# Mutating a nanobody against a YbaB/EbfC family protein

The target is a YbaB/EbfC family DNA-binding protein from Streptosporangiaceae, or possibly one domain of it.

Target sequence: MTTPPPTGDPELDRALAEMAAQTAKFEEVSRLLQETRGRGESAGGQVAVEITPQGSLAALHIDPRAMRLGSKALTEAIVEAYRLAEEDVTGRSFDIARTVTET

Starting nanobody (VHH): QVQLVETGGGSVQAGDSLTLSCAASERTDSILLMGWYRQVPGKEREPVAALNWRSGVANYADSVEGRFTISRDNAKNTMYLRMSSLKPEDTAVYYCAAFVDVGGEAVLVYWGQGTQVTVSS

In silico complex, binder last:
């Protein structure tokens, strides 16, 4: 959001600038929250998951050695890594919002 | 959009328990998580506890872990904070917050008006 053009009325211009500054703060926090990723690892680091705040899978890494686990154990490792990523993104998002001064 | 109503604050003695409630209004977007923050005058708001709304995963500040429990009502958009073994340093205004997904492209934070918790020694 850009700063509105001056109106020539000093008091009105000051109020509009204050509104713009508050909007910019909220937009920055929203941007930081949307950029946040949660990470979780399992199987000794052989499986790693990254997720968005919405829970979408942003990345999945499977070390070739993890293929020895077999499909059932590998599946369980992926689910475990995902759950850890959920905890991580929740905590990170929660910390980011502490910087908001909104009332 | 989302309106949050906190209840349950009050004055208690050290060692007592207190339960806060936060009800979220009906809305058009999805809640991702809800949580409690607290603020002592002259200090920044600090995180207390959060609950991932879909998974039920909880996250706690170190200072309250083991003493506070965050939970939700399965039938309603209501979050609770059960505070046990309260200490004078838990005295603060407690705010609930909701993190809302907007079309998968933005996360917005909505705040309640706050409820006072006072713990006397």

The site is mostly helical, taking in target residues S30 to Q34 and R83 to R98, with a loop at P53 and Q54 alongside. The nanobody meets it with all three CDR loops and with framework residues Y37 and P47, which lie against target F94 and R98.

All structures and binding changes here are a model's predictions, not observations. Numbering is sequential along each chain rather than by an antibody scheme. Mutations are always in the nanobody, and each mutant is compared with the parent sequence, the best design up to that point.

## G to Y at position 104

In CDR3, G104 hydrogen-bonds through its backbone to target Q34. The tyrosine mutant underperforms in silico, and the model finds no reliable pose for it. Glycine may allow a loop shape that a bulky residue cannot adopt.

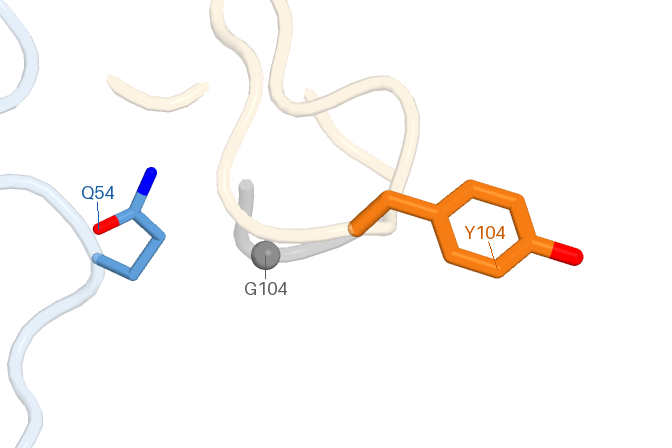
G to Y at position 104, overlaid on the parent's pose near target Q54, with the old side chain gray, the new one orange and target residues blue. In every panel, a dashed line is a polar contact in that particular model; a bond that most other predictions lack is treated as absent in the text.

## L to D at position 33, G to P at 35, G to D at 104

The nanobody's L33, in CDR1, rests on target T90, nearby G35 grazes target F94, and G104 bonds to target Q34. This mutant falls far behind in the prediction and has no dependable pose. A charge on a nonpolar surface, a proline in a strand and the loss of a flexible glycine are all plausible causes, but they cannot be separated.

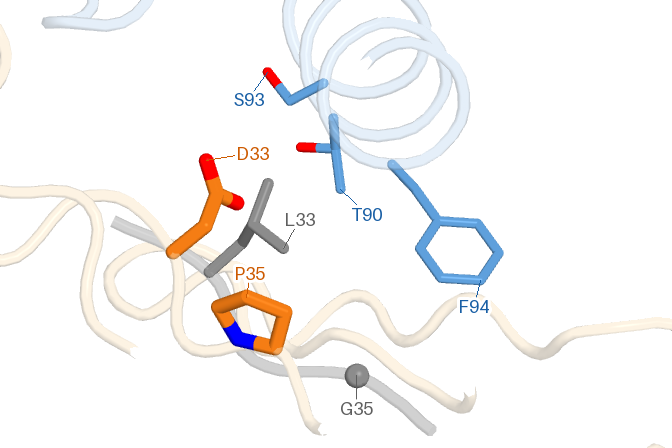
L to D at position 33 and G to P at 35, with target T90, S93 and F94.

## A to R at position 106

A106 in CDR3 only brushes target S30, Q34 and Q54. With arginine, predicted affinity is higher, and the mutant becomes the parent sequence. R106 hydrogen-bonds to target Q34, while the nanobody's R54 loses its bond to target Y82. The new bond uses the backbone, so the gain may reflect how the loop sits more than the added charge.

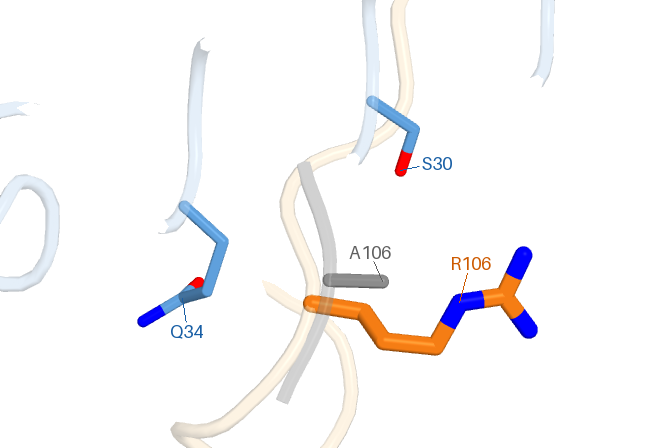
A to R at position 106, with target S30 and Q34.

## L to F at position 32

L32 in CDR1 lies against target P53. The modelled interface deteriorates sharply with phenylalanine, and the parent stays. The ring reaches target Q54 as well as P53, and the nanobody's V57 gains contact with target E86. However, nanobody L33 and N52 both let go of target T90, and R106 loses its bond to target Q34. In this background, fitting the ring seems to displace other parts of the interface.

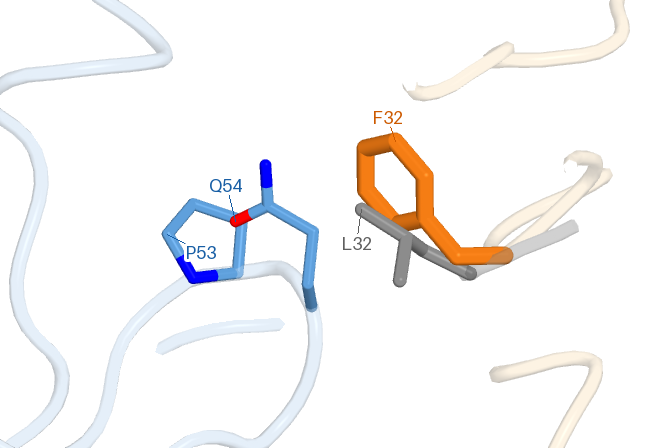
L to F at position 32, with target P53 and Q54.

## G to A at position 35, V to T at 57, F to L at 99

G35 sits at the edge of target F94, V57 in CDR2 touches target E87, and F99 in CDR3 covers target L33, S93, F94 and A97. By the model, the mutant is much less likely to bind, and no trustworthy pose emerges. Shrinking F99 could leave a hydrophobic patch poorly filled, though either other mutation may contribute.

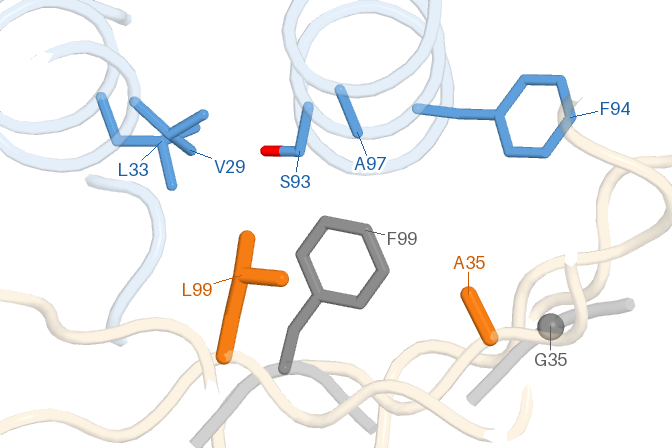
F to L at position 99 and G to A at 35, with target V29, L33, S93, F94 and A97.

## L to F at position 32, R to Y at 106, V to I at 107

L32 contacts target P53, and R106 has its backbone bond to target Q34. V107 bonds through its backbone to target S30 and leans on target L33 and P53. The combination outperforms the parent in silico, and all three mutations carry forward.

I107 keeps valine's contacts and adds target Q34 and Q54, F32 spans target P53 and Q54, and Y106 makes only glancing contact. Nanobody E105 now supplies a backbone bond to target Q34. Nanobody N59 bonds to the backbone of target E87 and touches T90, although N52 loses its bond to that threonine. F32 was costly alone, so its effect evidently depends on its neighbours, but no single mutation can take the credit.

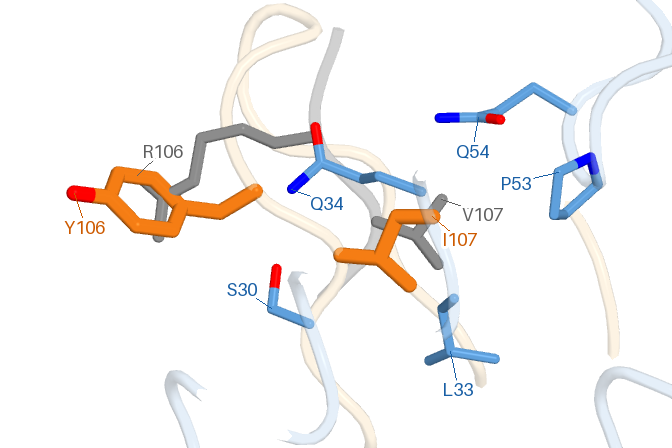
V to I at position 107 and R to Y at 106, with target S30, L33, Q34, P53 and Q54.

## N to R at position 52

N52 in CDR2 now scarcely reaches target E86 and T90. Arginine comes out ahead in the prediction and joins the parent sequence. It lies against target E86, forms a salt bridge with it, and hydrogen-bonds to target T90 and the backbone of P53. Its length and positively charged tip probably let it link the target's helix and loop.

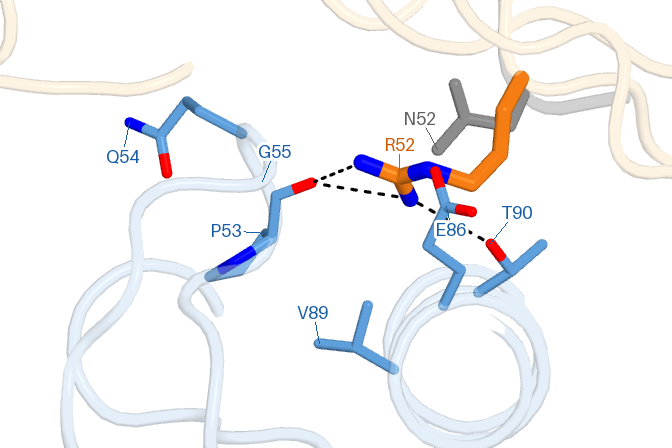
N to R at position 52, with target P53, Q54, G55, E86, V89 and T90.

## S to T at position 55

S55 in CDR2 hydrogen-bonds to target E86. Threonine leaves predicted affinity about the same, so serine stays. T55 keeps the bond and adds packing against that glutamate, suggesting that the shared hydroxyl matters more than the extra methyl.

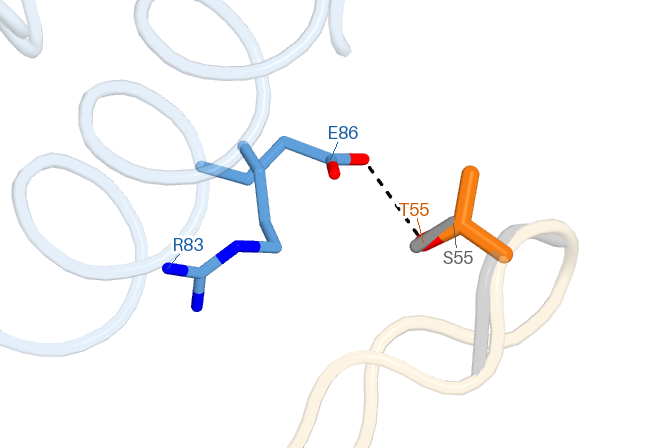
S to T at position 55, with target R83 and E86.

## Y to V at position 106

Y106 skims target S30 and Q34. The valine mutant draws level in the prediction and is not adopted. Its contact is just as faint, so the aromatic ring appears dispensable.

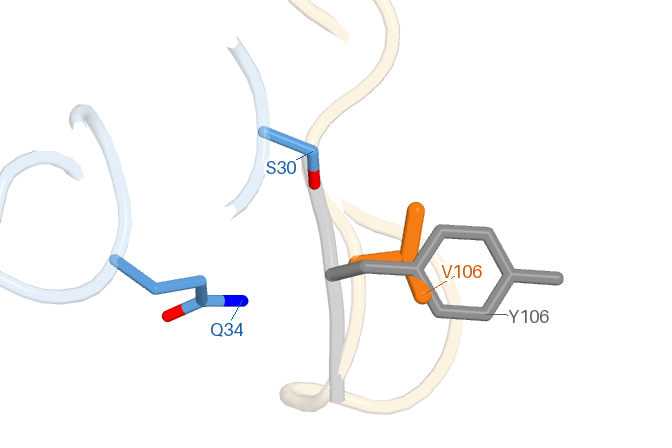
Y to V at position 106, with target S30 and Q34.

## Y to R at position 106

Arginine returns in place of the tyrosine beside target S30 and Q34. The modelled interface is about as good as before, and Y106 remains. R106 grazes those residues and target Q54, while nanobody I107 loses contact with target Q34. The earlier triple mutant's gain therefore probably came from I107, alone or together with F32.

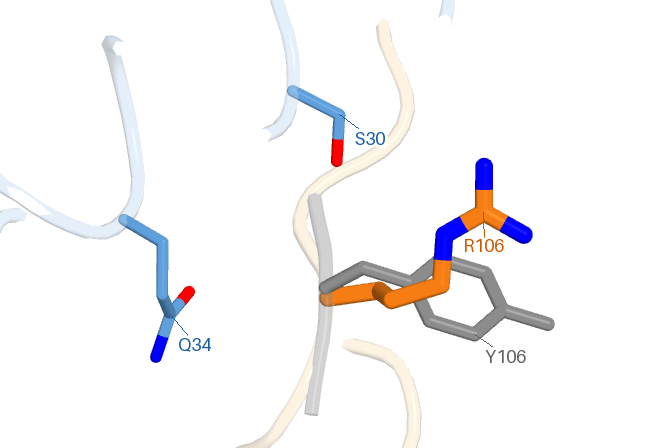
Y to R at position 106, with target S30 and Q34.

## F to L at position 32, R to L at 52, V to R at 57

F32 covers target P53 and Q54, R52 links target P53, E86 and T90, and V57 rests on target E86. Predicted affinity is far lower, and the model cannot place the mutant with confidence. Leucine cannot make the polar bonds of R52, which is one likely cost among three simultaneous changes.

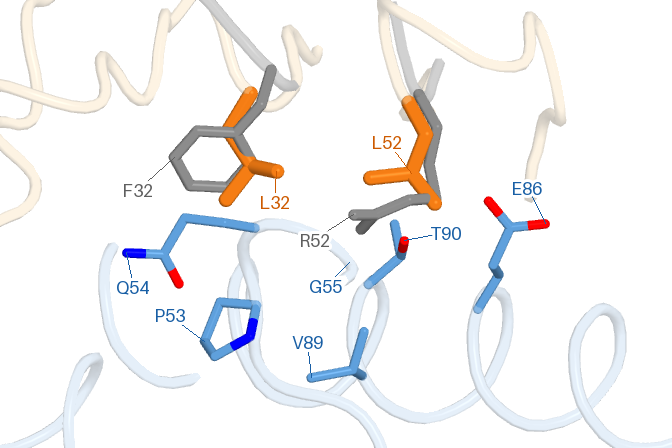
R to L at position 52 and F to L at 32, overlaid on the parent's pose with target P53, Q54, G55, E86, V89 and T90.

## R to L at position 52

Here only R52 changes, the residue bonded to target P53, E86 and T90. The mutant comes out behind in the prediction. L52 still touches target E86 but forms no salt bridge or hydrogen bonds. Packing on target E87 passes from nanobody N59 to V57, while I107 leaves target P53 and W111 leaves target A97. Bulk alone seems insufficient at this position. The drop is smaller than in the preceding mutant, so its other mutations probably added harm.

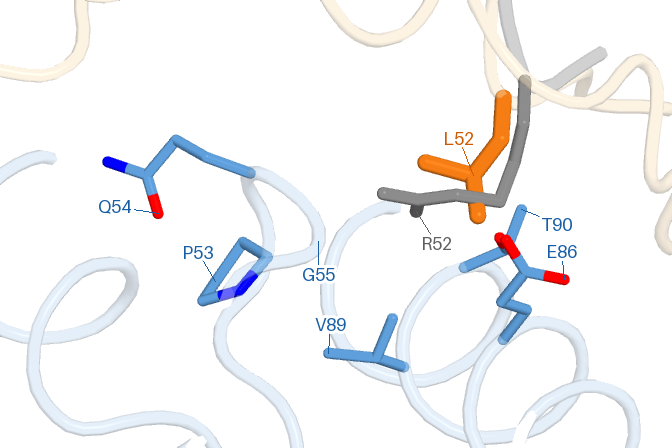
R to L at position 52, with target P53, Q54, G55, E86, V89 and T90.

## L to R at position 33

The nanobody's L33 sits against target T90 and F94. With arginine, the design is less likely to bind, by the model, and leucine stays. R33 keeps that packing, forms a salt bridge with target E86, and bonds to target T90 and the P53 backbone.

These are already the partners of nanobody R52, which loses target T90 and gains a bond to the target Q54 backbone. Nanobody S55 loses its bond to target E86, and framework contact with target R98 shifts from P47 to R45 and W111. The two arginines likely compete for one polar site.

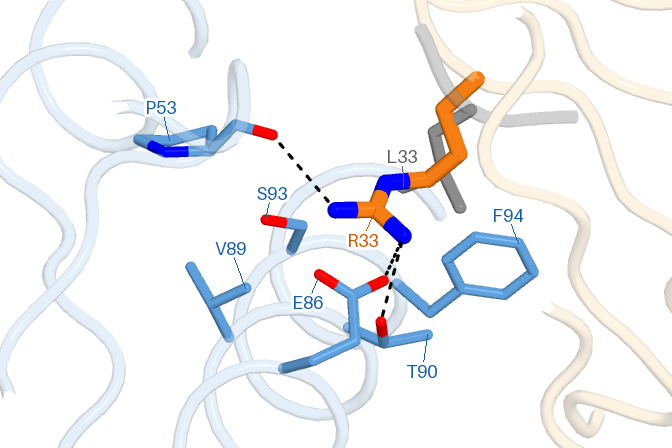
L to R at position 33, with target P53, E86, V89, T90, S93 and F94.

## V to L at position 57

V57 leans on target E86. Leucine performs much like the parent in silico and is not kept. It also reaches target E87, but nanobody N59 stops packing there, so the changes may cancel.

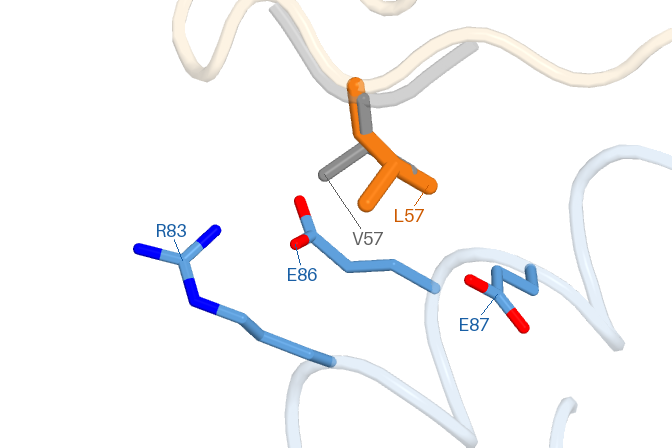
V to L at position 57, with target R83, E86 and E87.

## F to Y at position 32

F32 lies across target P53 and Q54. Predicted affinity hardly moves with tyrosine, and F32 is retained. The ring touches the same residues, and the added hydroxyl finds no evident partner.

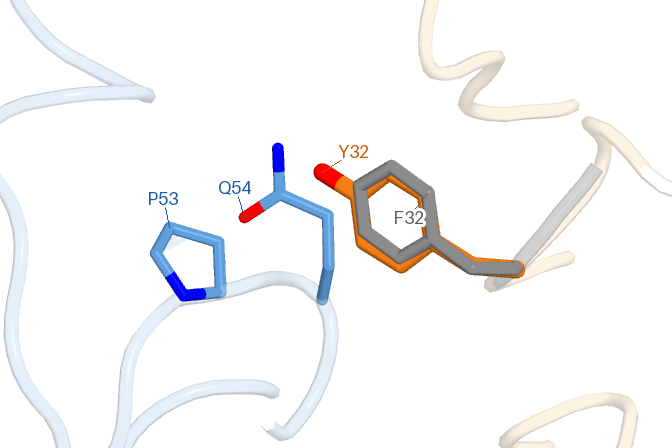
F to Y at position 32, with target P53 and Q54.

## V to I at position 102, G to D at 103, Y to G at 106

In CDR3, V102 and G103 have no lasting target contact, and Y106 is at the fringe of target S30 and Q34. The mutant ties with the parent in the prediction and is not carried forward. I102 and D103 remain clear of the target, and G106 makes the same faint contacts. Nanobody E105 and I107 both lose hold of target Q34, suggesting that those contacts are not essential.

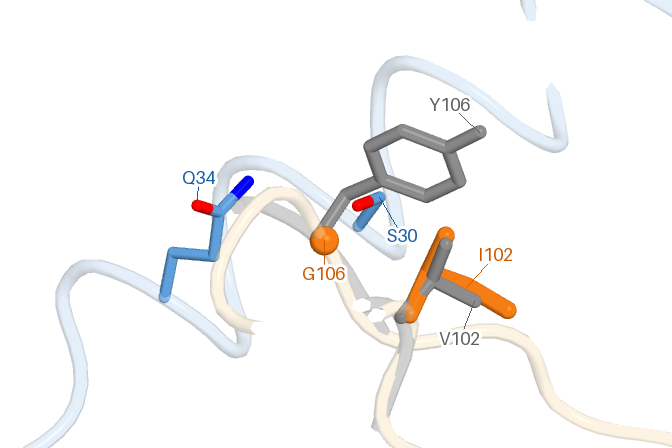
Y to G at position 106 and V to I at 102, with target S30 and Q34.

## The resulting design

The best design carries F32, R52, Y106 and I107. It far outperforms the starting nanobody in silico, and the model is confident in its interface.

Final sequence: QVQLVETGGGSVQAGDSLTLSCAASERTDSIFLMGWYRQVPGKEREPVAALRWRSGVANYADSVEGRFTISRDNAKNTMYLRMSSLKPEDTAVYYCAAFVDVGGEYILVYWGQGTQVTVSS

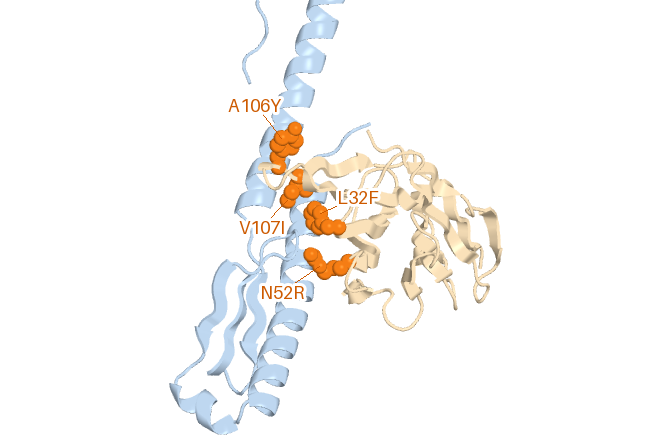
The whole final complex, with the target pale blue, the nanobody pale orange and side chains that differ from the start as orange spheres.

## What this target wants from a binder

The predictions favor a hydrophobic core around target F94 and A97, supplied by nanobody L33, Y37, P47, A50, F99, V109 and W111. Most of these were never varied alone, so their importance is inferred from contacts. Beside that core, the model prefers arginine at nanobody position 52 to reach target E86, T90 and the P53 backbone, with a hydroxyl at 55 and valine or leucine at 57.

Around target L33, P53 and Q54, the predictions favor isoleucine at nanobody position 107 paired with phenylalanine or tyrosine at 32. In that setting, position 106 accepts very different side chains, and 102 and 103 tolerate the changes tried.

The predictions argue against a second arginine at nanobody position 33, leucine at 52, tyrosine in place of G104, and phenylalanine at 32 without the accompanying CDR3 changes. Replacing G35 or F99 also looks risky, although that evidence comes only from combined mutations.